Student: What is the target, and where is the binder meant to sit?

Tutor: The target is a divalent cation tolerance protein. The modelled site spans parts of two helices, neighbouring strands and several loops.

Student: The binder is a nanobody, numbered sequentially along its chain rather than by an antibody scheme.

The target sequence is: MLRDDDVVLIVSNAPDTAIARQIAQGLVGQGLAACVNLGAPIVSVYRWQGAVEQAEEIPLTIKTTRGAQEAVVQALGRLHPYEVPEIIVLPVTGGLTAYLDWVREQTRQPASD

The starting binder is: QVQLQESGGGLVQPGGSLRLSCAASGFTFSKSKMYWVRQAPEKGLEWVSTINADGDVTYYKDSVKGRFTVSRDNAKNTLYLQMNSLKPEDAAQYYCAKNLYPRNLDNIRDSDIEYRGQGTQVTVSS

Structure prediction before any mutation:
């Protein structure tokens, strides 16, 4: 049974560092993610309109919980400049307990009234 | 049918200001991200700014940050671009756009834009 406090990773890419930083600050500042890692630039290779193309992007790795997952995906859609941003959720099957507990604490959603 | 009509361009001196407008119809404006792009003569399309549907998230190309402000009025179906401290390098045809699909904002092709208007010309004379 999947639990709401299970930790998940959400991965996305941003077009540049300034945009990546603003997305990360928005997610952490709203309590939707405990941490967002900004990676070094990567090259993304993809097919677009019949051609294979490439672009430089900044990877985002977002640490959150299953209970906050839908809110994170919706916030990414609102924060991201692309019409269809890359947003993929990965389960976390284990890790250092203290770290995972910290992620749960930082992303605990208040109970609705 | 989606329609976008830009206005507010003109001739201005360096350091001057202009406010561009884009009247939108044929779609639910309040649920759509909107974009400003521009094209100078003999140059490719250049992304300028993005604003999300609610208007509370904005992004700018580095060269215009702090000088340009994108906004929207969802009750009037209108997108705006306030351009302050204009420089000669800002002279271009400015377009509002809907459904921009590039993976790299530094290199936009015309085919990356699903809808745009006919544009409004901004000229900065020295």
């Amino acid at each position: 049974m999947l639990r709401d406090d299970d930790v998940v990773l959400i991965v996305s890419n941003a077009p540049d560092t300034a945009i990546a930083r603003q997305i990360a600050q928005g997610l952490v500042g709203q309590g939707l993610a405990a941490c967002v890692n900004l990676g070094a630039p990567i090259v993304s290779v993809y097919r677009w309109q019949g051609a294979v193309e490439q672009a430089e992007e900044i990877p985002l790795t977002i640490k959150t919980t299953r209970g906050a997952q839908e809110a994170v995906v919706q916030a990414l859609g609102r924060l991201h400049p692309y019409e269809v941003p890359e947003i993929i959720v990965l389960p976390v099957t284990g890790g250092l307990t203290a770290y995972l507990d910290w992620v749960r604490e930082q992303t605990r959603q208040p109970a609705s009234d | 049918q989606v329609q976008l009509q830009e206005s507010g361009g003109g001739l201005v001196q360096p350091g001057g200001s202009l406010r561009l407008s884009c009247a939108a119809s044929g779609f639910t404006f309040s649920k759509s991200k909107m974009y400003w792009v521009r094209q100078a003569p003999e140059k490719g399309l250049e992304w300028v700014s993005t604003i999300n549907a609610d208007g509370d998230v904005t992004y700018y190309k580095d060269s215009v940050k702090g000088r340009f402000t994108v906004s929207r009025d969802n009750a009037k179906n209108t997108l705006y671009l306030q351009m302050n401290s204009l420089k000669p390098e800002d002279a271009a045809q400015y377009y509002c756009a809907k459904n921009l699909y590039p993976r790299n904002l530094d290199n936009i092709r015309d085919s990356d834009i699903e809808y745009r208007g006919q544009g409004t010309q901004v000229t900065v004379s020295s």

How do they meet?

Tutor: Every structure here, and every gain, loss or tie, is a computational estimate rather than a measurement. The binder's CDR1 and CDR2 loops gather around the target's Gly77 to Tyr82, while CDR3 reaches across to its Tyr46, Trp48 and Glu53. Each trial mutates the best design so far, the template.

Student: Does lysine in place of the binder's Arg109 gain or lose affinity compared with the starting design?

Tutor: It gains predicted affinity and becomes the template. Either side chain at this CDR3 position forms a salt bridge with the target's Glu53, while the binder's Thr58 loses a backbone hydrogen bond to target Gln22. Lysine's more compact charged group may suit the spot, but the contacts don't explain the gain.

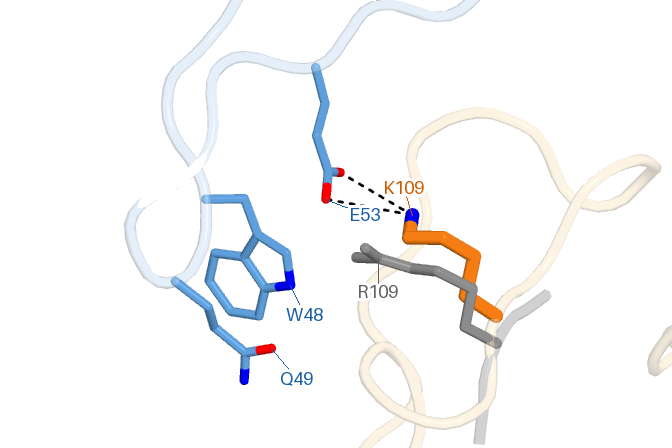
Lysine (orange) in place of Arg109 (gray), with the target's Trp48, Gln49 and Glu53 in blue. Throughout, dashed lines are the polar contacts of just the one model drawn; the discussion ignores those that don't recur across predictions.

Student: Could phenylalanine in place of Pro102 boost binding?

Tutor: Yes, it is predicted to, and the mutation is kept. Proline in this CDR3 position only grazes the target's Tyr82, and phenylalanine grazes both Pro81 and Tyr82. New packing appears elsewhere: the binder's Tyr35, Arg103 and Leu105 settle against the target's Glu83, Tyr82 and Asp16, respectively. Proline restricts the backbone, so replacing it may let the loop fit more closely.

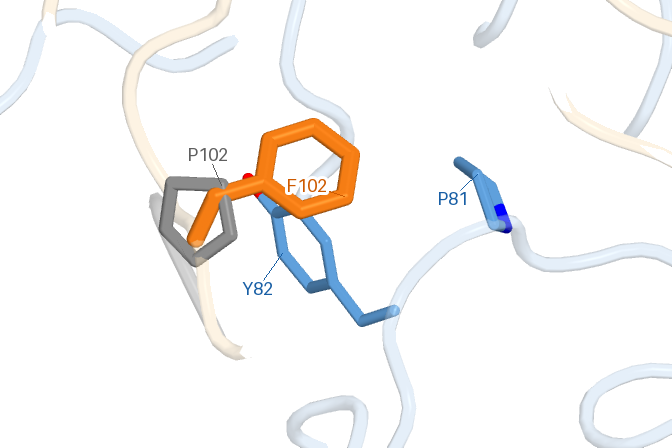
Phenylalanine in place of Pro102, with the target's Pro81 and Tyr82.

Student: True or false: tyrosine in place of Leu100 would cost some binding.

Tutor: True, predicted binding falls, so leucine stays. Both residues in this CDR3 position merely brush the target's Glu83. The binder's Asn104 gains packing against target Ala55, but its Tyr35 and Leu105 lose the packing they just acquired, and its Asp112 comes near the similarly negative target Glu53. The larger ring may shift the loop unfavorably.

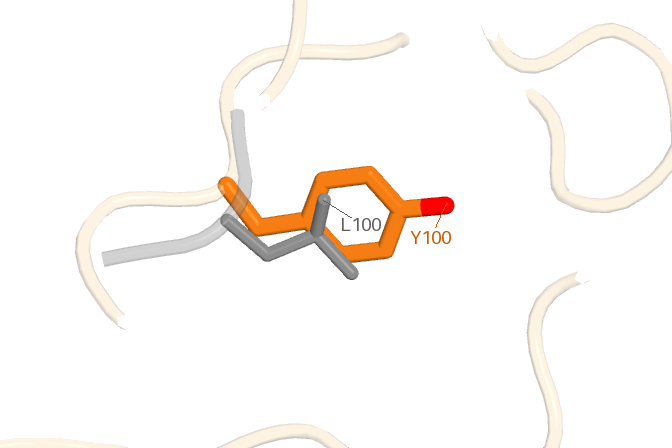
Tyrosine in place of the binder's Leu100.

Student: With leucine in place of Asn99, does the binder become less sticky toward the target?

Tutor: Yes, it is computed to be less sticky, and the template stands. Neither residue at this CDR3 position makes much contact with the target's Glu83. Binder residues 100 to 102 gain packing on the target's aromatic rings, but the binder's Tyr35 and Tyr101 both stop resting against Glu83, and Tyr35 loses its hydrogen bond to it. The added hydrophobic contact apparently fails to make up for that.

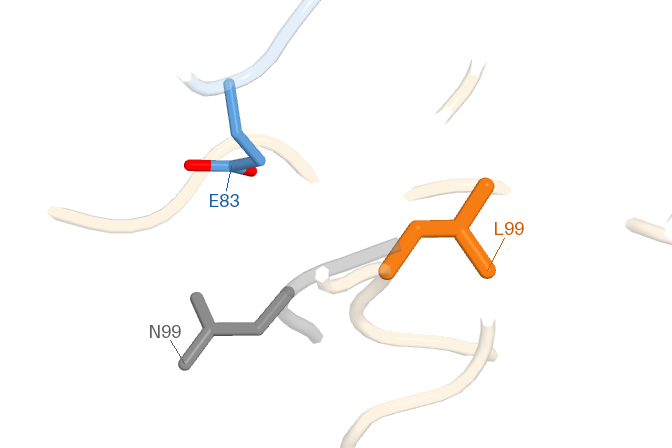
Leucine in place of Asn99, with the target's Glu83.

Student: Does leucine in place of Tyr101 gain or lose affinity against the template?

Tutor: It loses predicted affinity, so tyrosine stays. Either residue in this CDR3 position lies against the target's Trp48 and Glu83, so the contacts alone give no reason. A shorter, branched side chain may cover that surface less well.

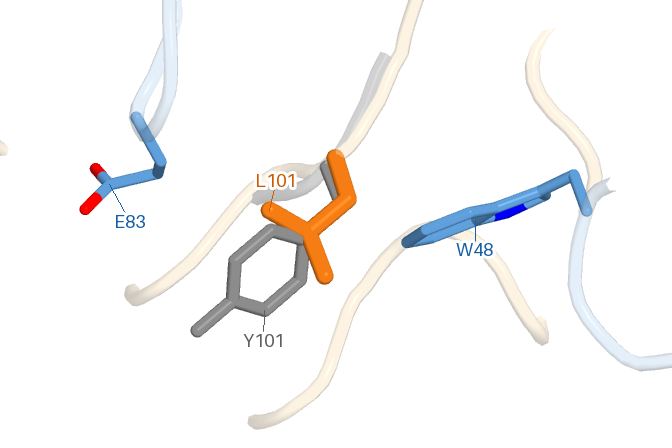
Leucine in place of Tyr101, with the target's Trp48 and Glu83.

Student: Could lysine in place of Arg103 strengthen binding?

Tutor: No, predicted binding stays about level, and arginine remains. Lysine preserves this CDR3 residue's packing on the target's Tyr46 and Tyr82, adds Ala55, and forms a salt bridge with Glu57. Pairing charges means stripping away some of their water, which may cancel the benefit.

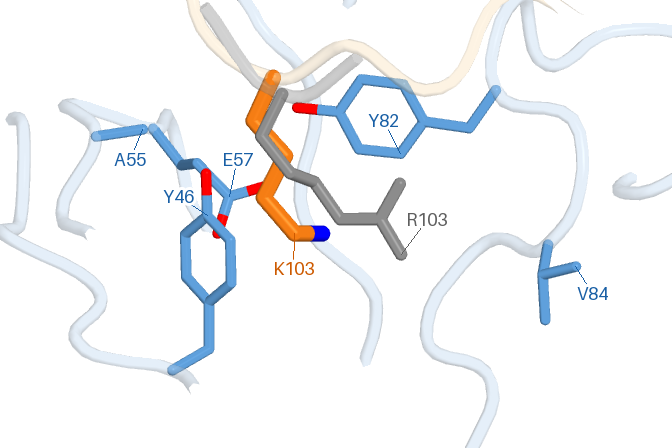
Lysine in place of Arg103, with the target's Tyr46, Ala55, Glu57 and Tyr82.

Student: True or false: glycine in place of Asn104 would cost some binding.

Tutor: False; predicted binding improves, and glycine joins the template. Asparagine hardly reaches the target's Ala55, whereas glycine makes a backbone hydrogen bond to its Tyr82. Next door in CDR3, Phe102 now packs against target Pro81 and Tyr82, and Arg103 against target Glu57. Glycine has no side chain and allows unusual backbone angles, which probably lets the loop lie closer.

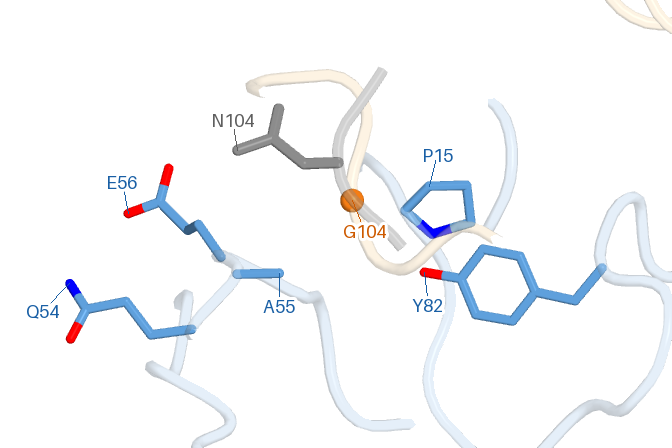
Glycine in place of Asn104, with the target's Pro15, Ala55 and Tyr82.

Student: On this new template, does leucine in place of Tyr101 make the binder less sticky?

Tutor: Yes, far less sticky in the prediction, so it is dropped. Leucine still meets the target's Trp48 and Glu83, but the binder's Tyr35 loses its packing on target Glu83, and its Phe102 loses target Pro81. Binder Arg103 gains a salt bridge to target Glu57, and binder Asp62 moves away from the like-charged target Asp16, yet neither rescues it. Position 101 may help support the packing around it.

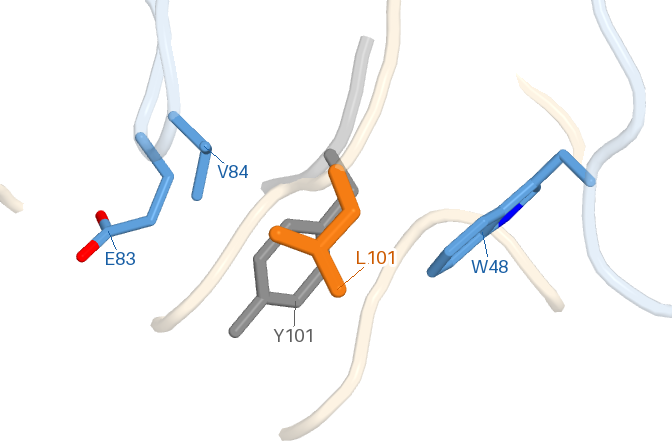
Leucine in place of Tyr101, with the target's Trp48, Glu83 and Val84.

Student: Does aspartate in place of Asn52 gain or lose affinity?

Tutor: It loses computed affinity, and asparagine stays. This CDR2 asparagine hydrogen-bonds to the backbone of the target's Arg78, which aspartate scarcely touches. Asparagine's amide can donate a hydrogen to a backbone carbonyl and charged aspartate cannot, a plausible reason for the loss. The binder's Tyr35 also loses packing on target Glu83, while its Arg103 gains a salt bridge to target Glu57.

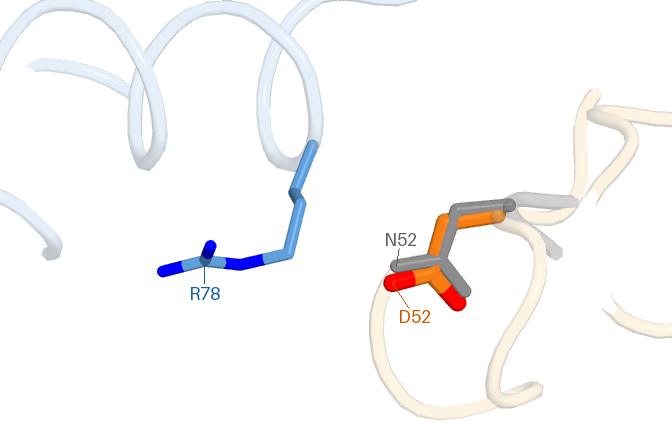
Aspartate in place of Asn52, with the target's Arg78.

Student: Could isoleucine in place of Tyr101 boost binding?

Tutor: No, it is expected to reduce binding sharply, and the template stands. Isoleucine keeps contact with the target's Trp48 but loses Glu83. The binder's Tyr35 and Phe102 lose packing on target Glu83 and Pro81, and its Arg103 loses a hydrogen bond to the backbone of target Val84. Short reach and branching beside the backbone may both fit poorly here.

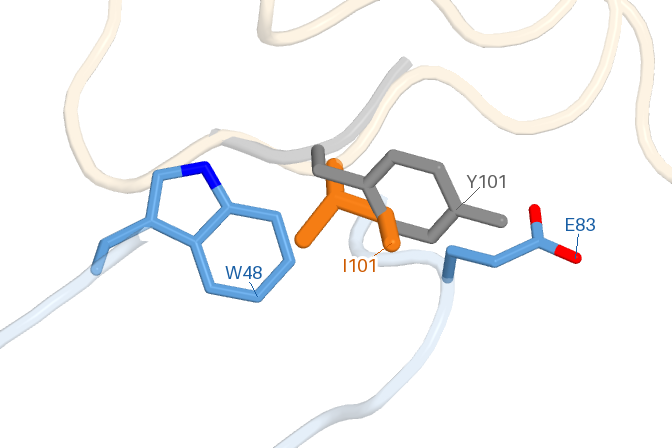
Isoleucine in place of Tyr101, with the target's Trp48 and Glu83.

Student: True or false: isoleucine in place of Tyr59 would weaken binding.

Tutor: False; predicted binding is retained, though without a gain tyrosine stays. This CDR2 tyrosine covers the target's Ile19, Gln22, Leu79 and Pro81 and hydrogen-bonds to the Leu79 backbone. Isoleucine covers Ile19, His80 and Pro81. Nearby hydrogen bonds to the target backbone reshuffle: the binder's Asn52 loses one, Thr50 gains one, and Tyr35 changes partner. This largely hydrophobic patch seems to accept either arrangement.

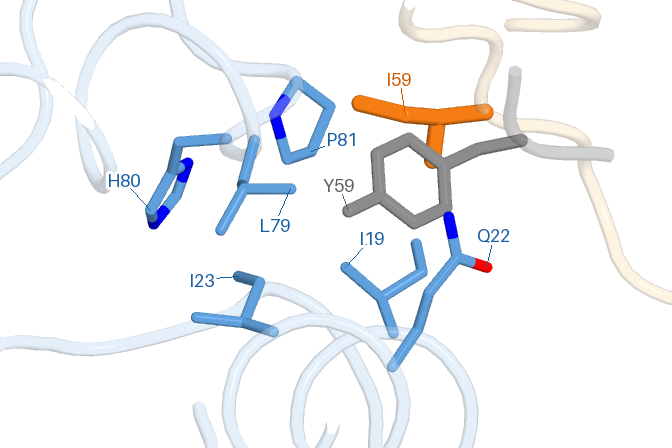
Isoleucine in place of Tyr59, with the target's Ile19, Gln22, Leu79, His80 and Pro81.

Student: With tryptophan in place of Asp56, does the binder become less sticky?

Tutor: No, it is modelled as about equally sticky, and the template is unchanged. This CDR2 aspartate forms a salt bridge with the target's Arg78 in the starting design but only skims it in the template. Tryptophan finds no stable contact, so little seems to be lost or won. A new hydrogen bond from binder Asn107 to the backbone of target Gln54 brings no evident benefit.

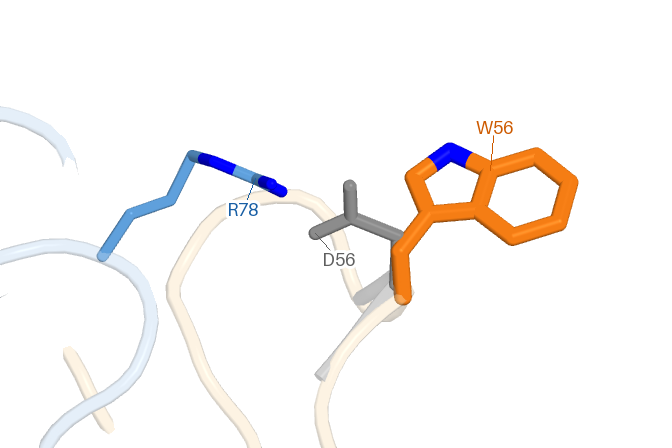
Tryptophan in place of Asp56, with the target's Arg78.

Student: Does methionine in place of Tyr101 gain or lose affinity?

Tutor: Neither; predicted affinity is conserved, and tyrosine remains. Methionine rests on the target's Trp48 and Glu83 as tyrosine does, and the surrounding contacts hold. An aromatic ring therefore seems unnecessary. A long, flexible, unbranched chain may follow this surface in a way that leucine and isoleucine cannot.

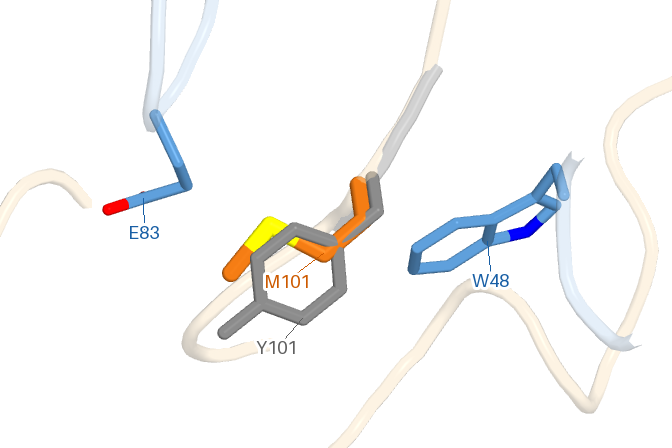
Methionine in place of Tyr101, with the target's Trp48 and Glu83.

Student: Could histidine in place of Thr58 improve binding?

Tutor: No, binding is expected to stay level, so threonine is kept. Its backbone in CDR2 hydrogen-bonds to the target's Gln22, while histidine makes only glancing contact. That bond also disappears in the first trial, which suggests it contributes little.

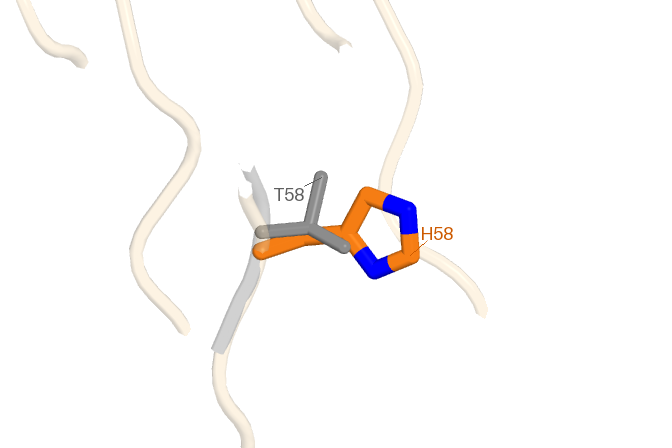
Histidine in place of the binder's Thr58.

Student: True or false: glutamate in place of Asp110 would cost some binding.

Tutor: False; computed binding holds steady, and aspartate stays. Neither residue at this CDR3 position has a lasting contact with the target, and the charge is the same. A salt bridge appears between binder Asp54 and target Arg78, with no apparent gain.

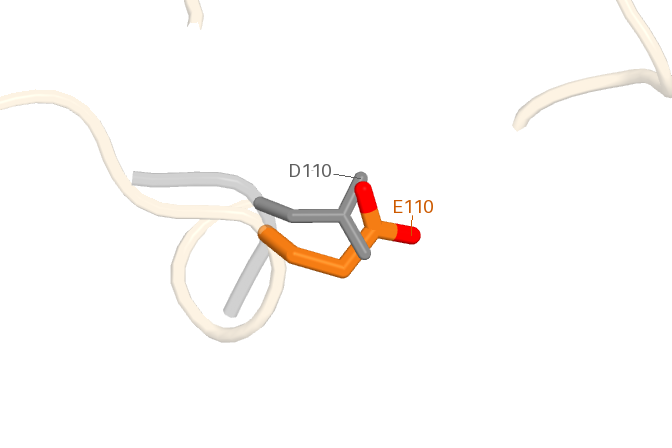
Glutamate in place of the binder's Asp110.

Student: With leucine in place of Asn52, is the binder less sticky?

Tutor: Yes, it is predicted to be less sticky, so asparagine stays. Leucine trades the hydrogen bond to the target's Arg78 backbone for packing on its Leu79, and the binder's Val57 and Tyr59 lose their own packing on that residue. Like aspartate, leucine has no side-chain hydrogen-bond donor. The trial at position 59 loses the same bond without penalty, though, so the disturbed packing may matter too.

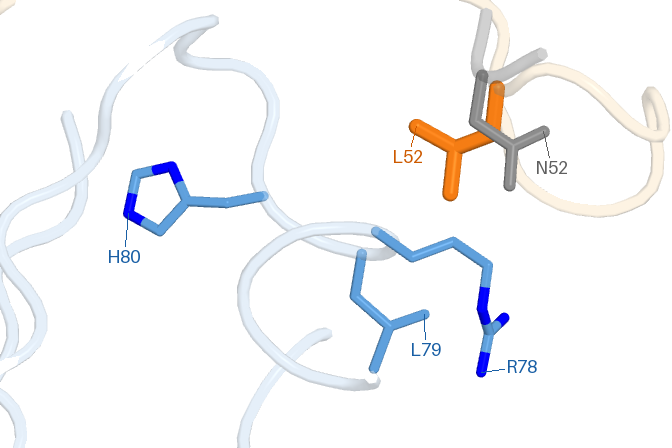
Leucine in place of Asn52, with the target's Arg78, Leu79 and His80.

Student: Which design comes out best overall?

Tutor: The one with lysine in place of Arg109, phenylalanine in place of Pro102 and glycine in place of Asn104. It is predicted to bind far better than the starting design, and its interface is modelled with confidence.

Its sequence is: QVQLQESGGGLVQPGGSLRLSCAASGFTFSKSKMYWVRQAPEKGLEWVSTINADGDVTYYKDSVKGRFTVSRDNAKNTLYLQMNSLKPEDAAQYYCAKNLYFRGLDNIKDSDIEYRGQGTQVTVSS

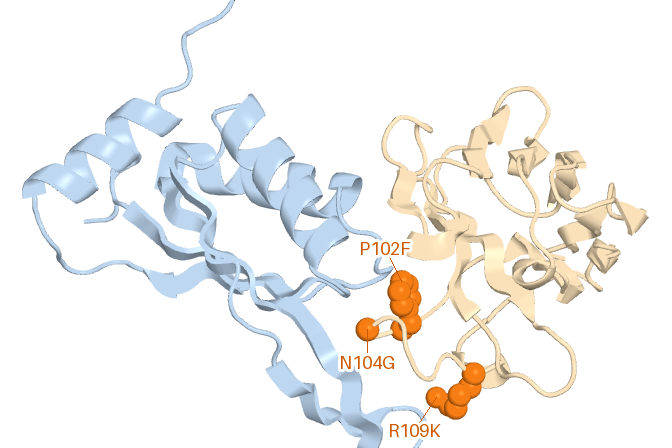
The final complex, with the target in pale blue, the binder in pale orange and the mutated positions as orange spheres.

Student: What does this target want from a binder?

Tutor: The predictions favor a close fit around the target's Gly77 to Val84. Its backbone takes hydrogen bonds from the binder's Lys33, Tyr35, Asn52, Tyr59 and Arg103, although the first two are never varied. Position 52 does best with a small polar donor, and position 59 accepts either tyrosine or isoleucine on its hydrophobic patch.

In CDR3, they favor tyrosine or methionine at 101 against the target's Trp48 and Glu83, phenylalanine at 102 against its Pro81 and Tyr82, arginine or lysine at 103, glycine at 104, and lysine at 109 opposite its Glu53.

They argue against leucine or isoleucine at 101, aspartate or leucine at 52, leucine at 99 and tyrosine at 100. Most of these mutations loosen the packing of binder Tyr35 on target Glu83, so that contact looks worth protecting. Extra salt bridges and mutations at the outlying positions 56, 58 and 110 bring no predicted gain.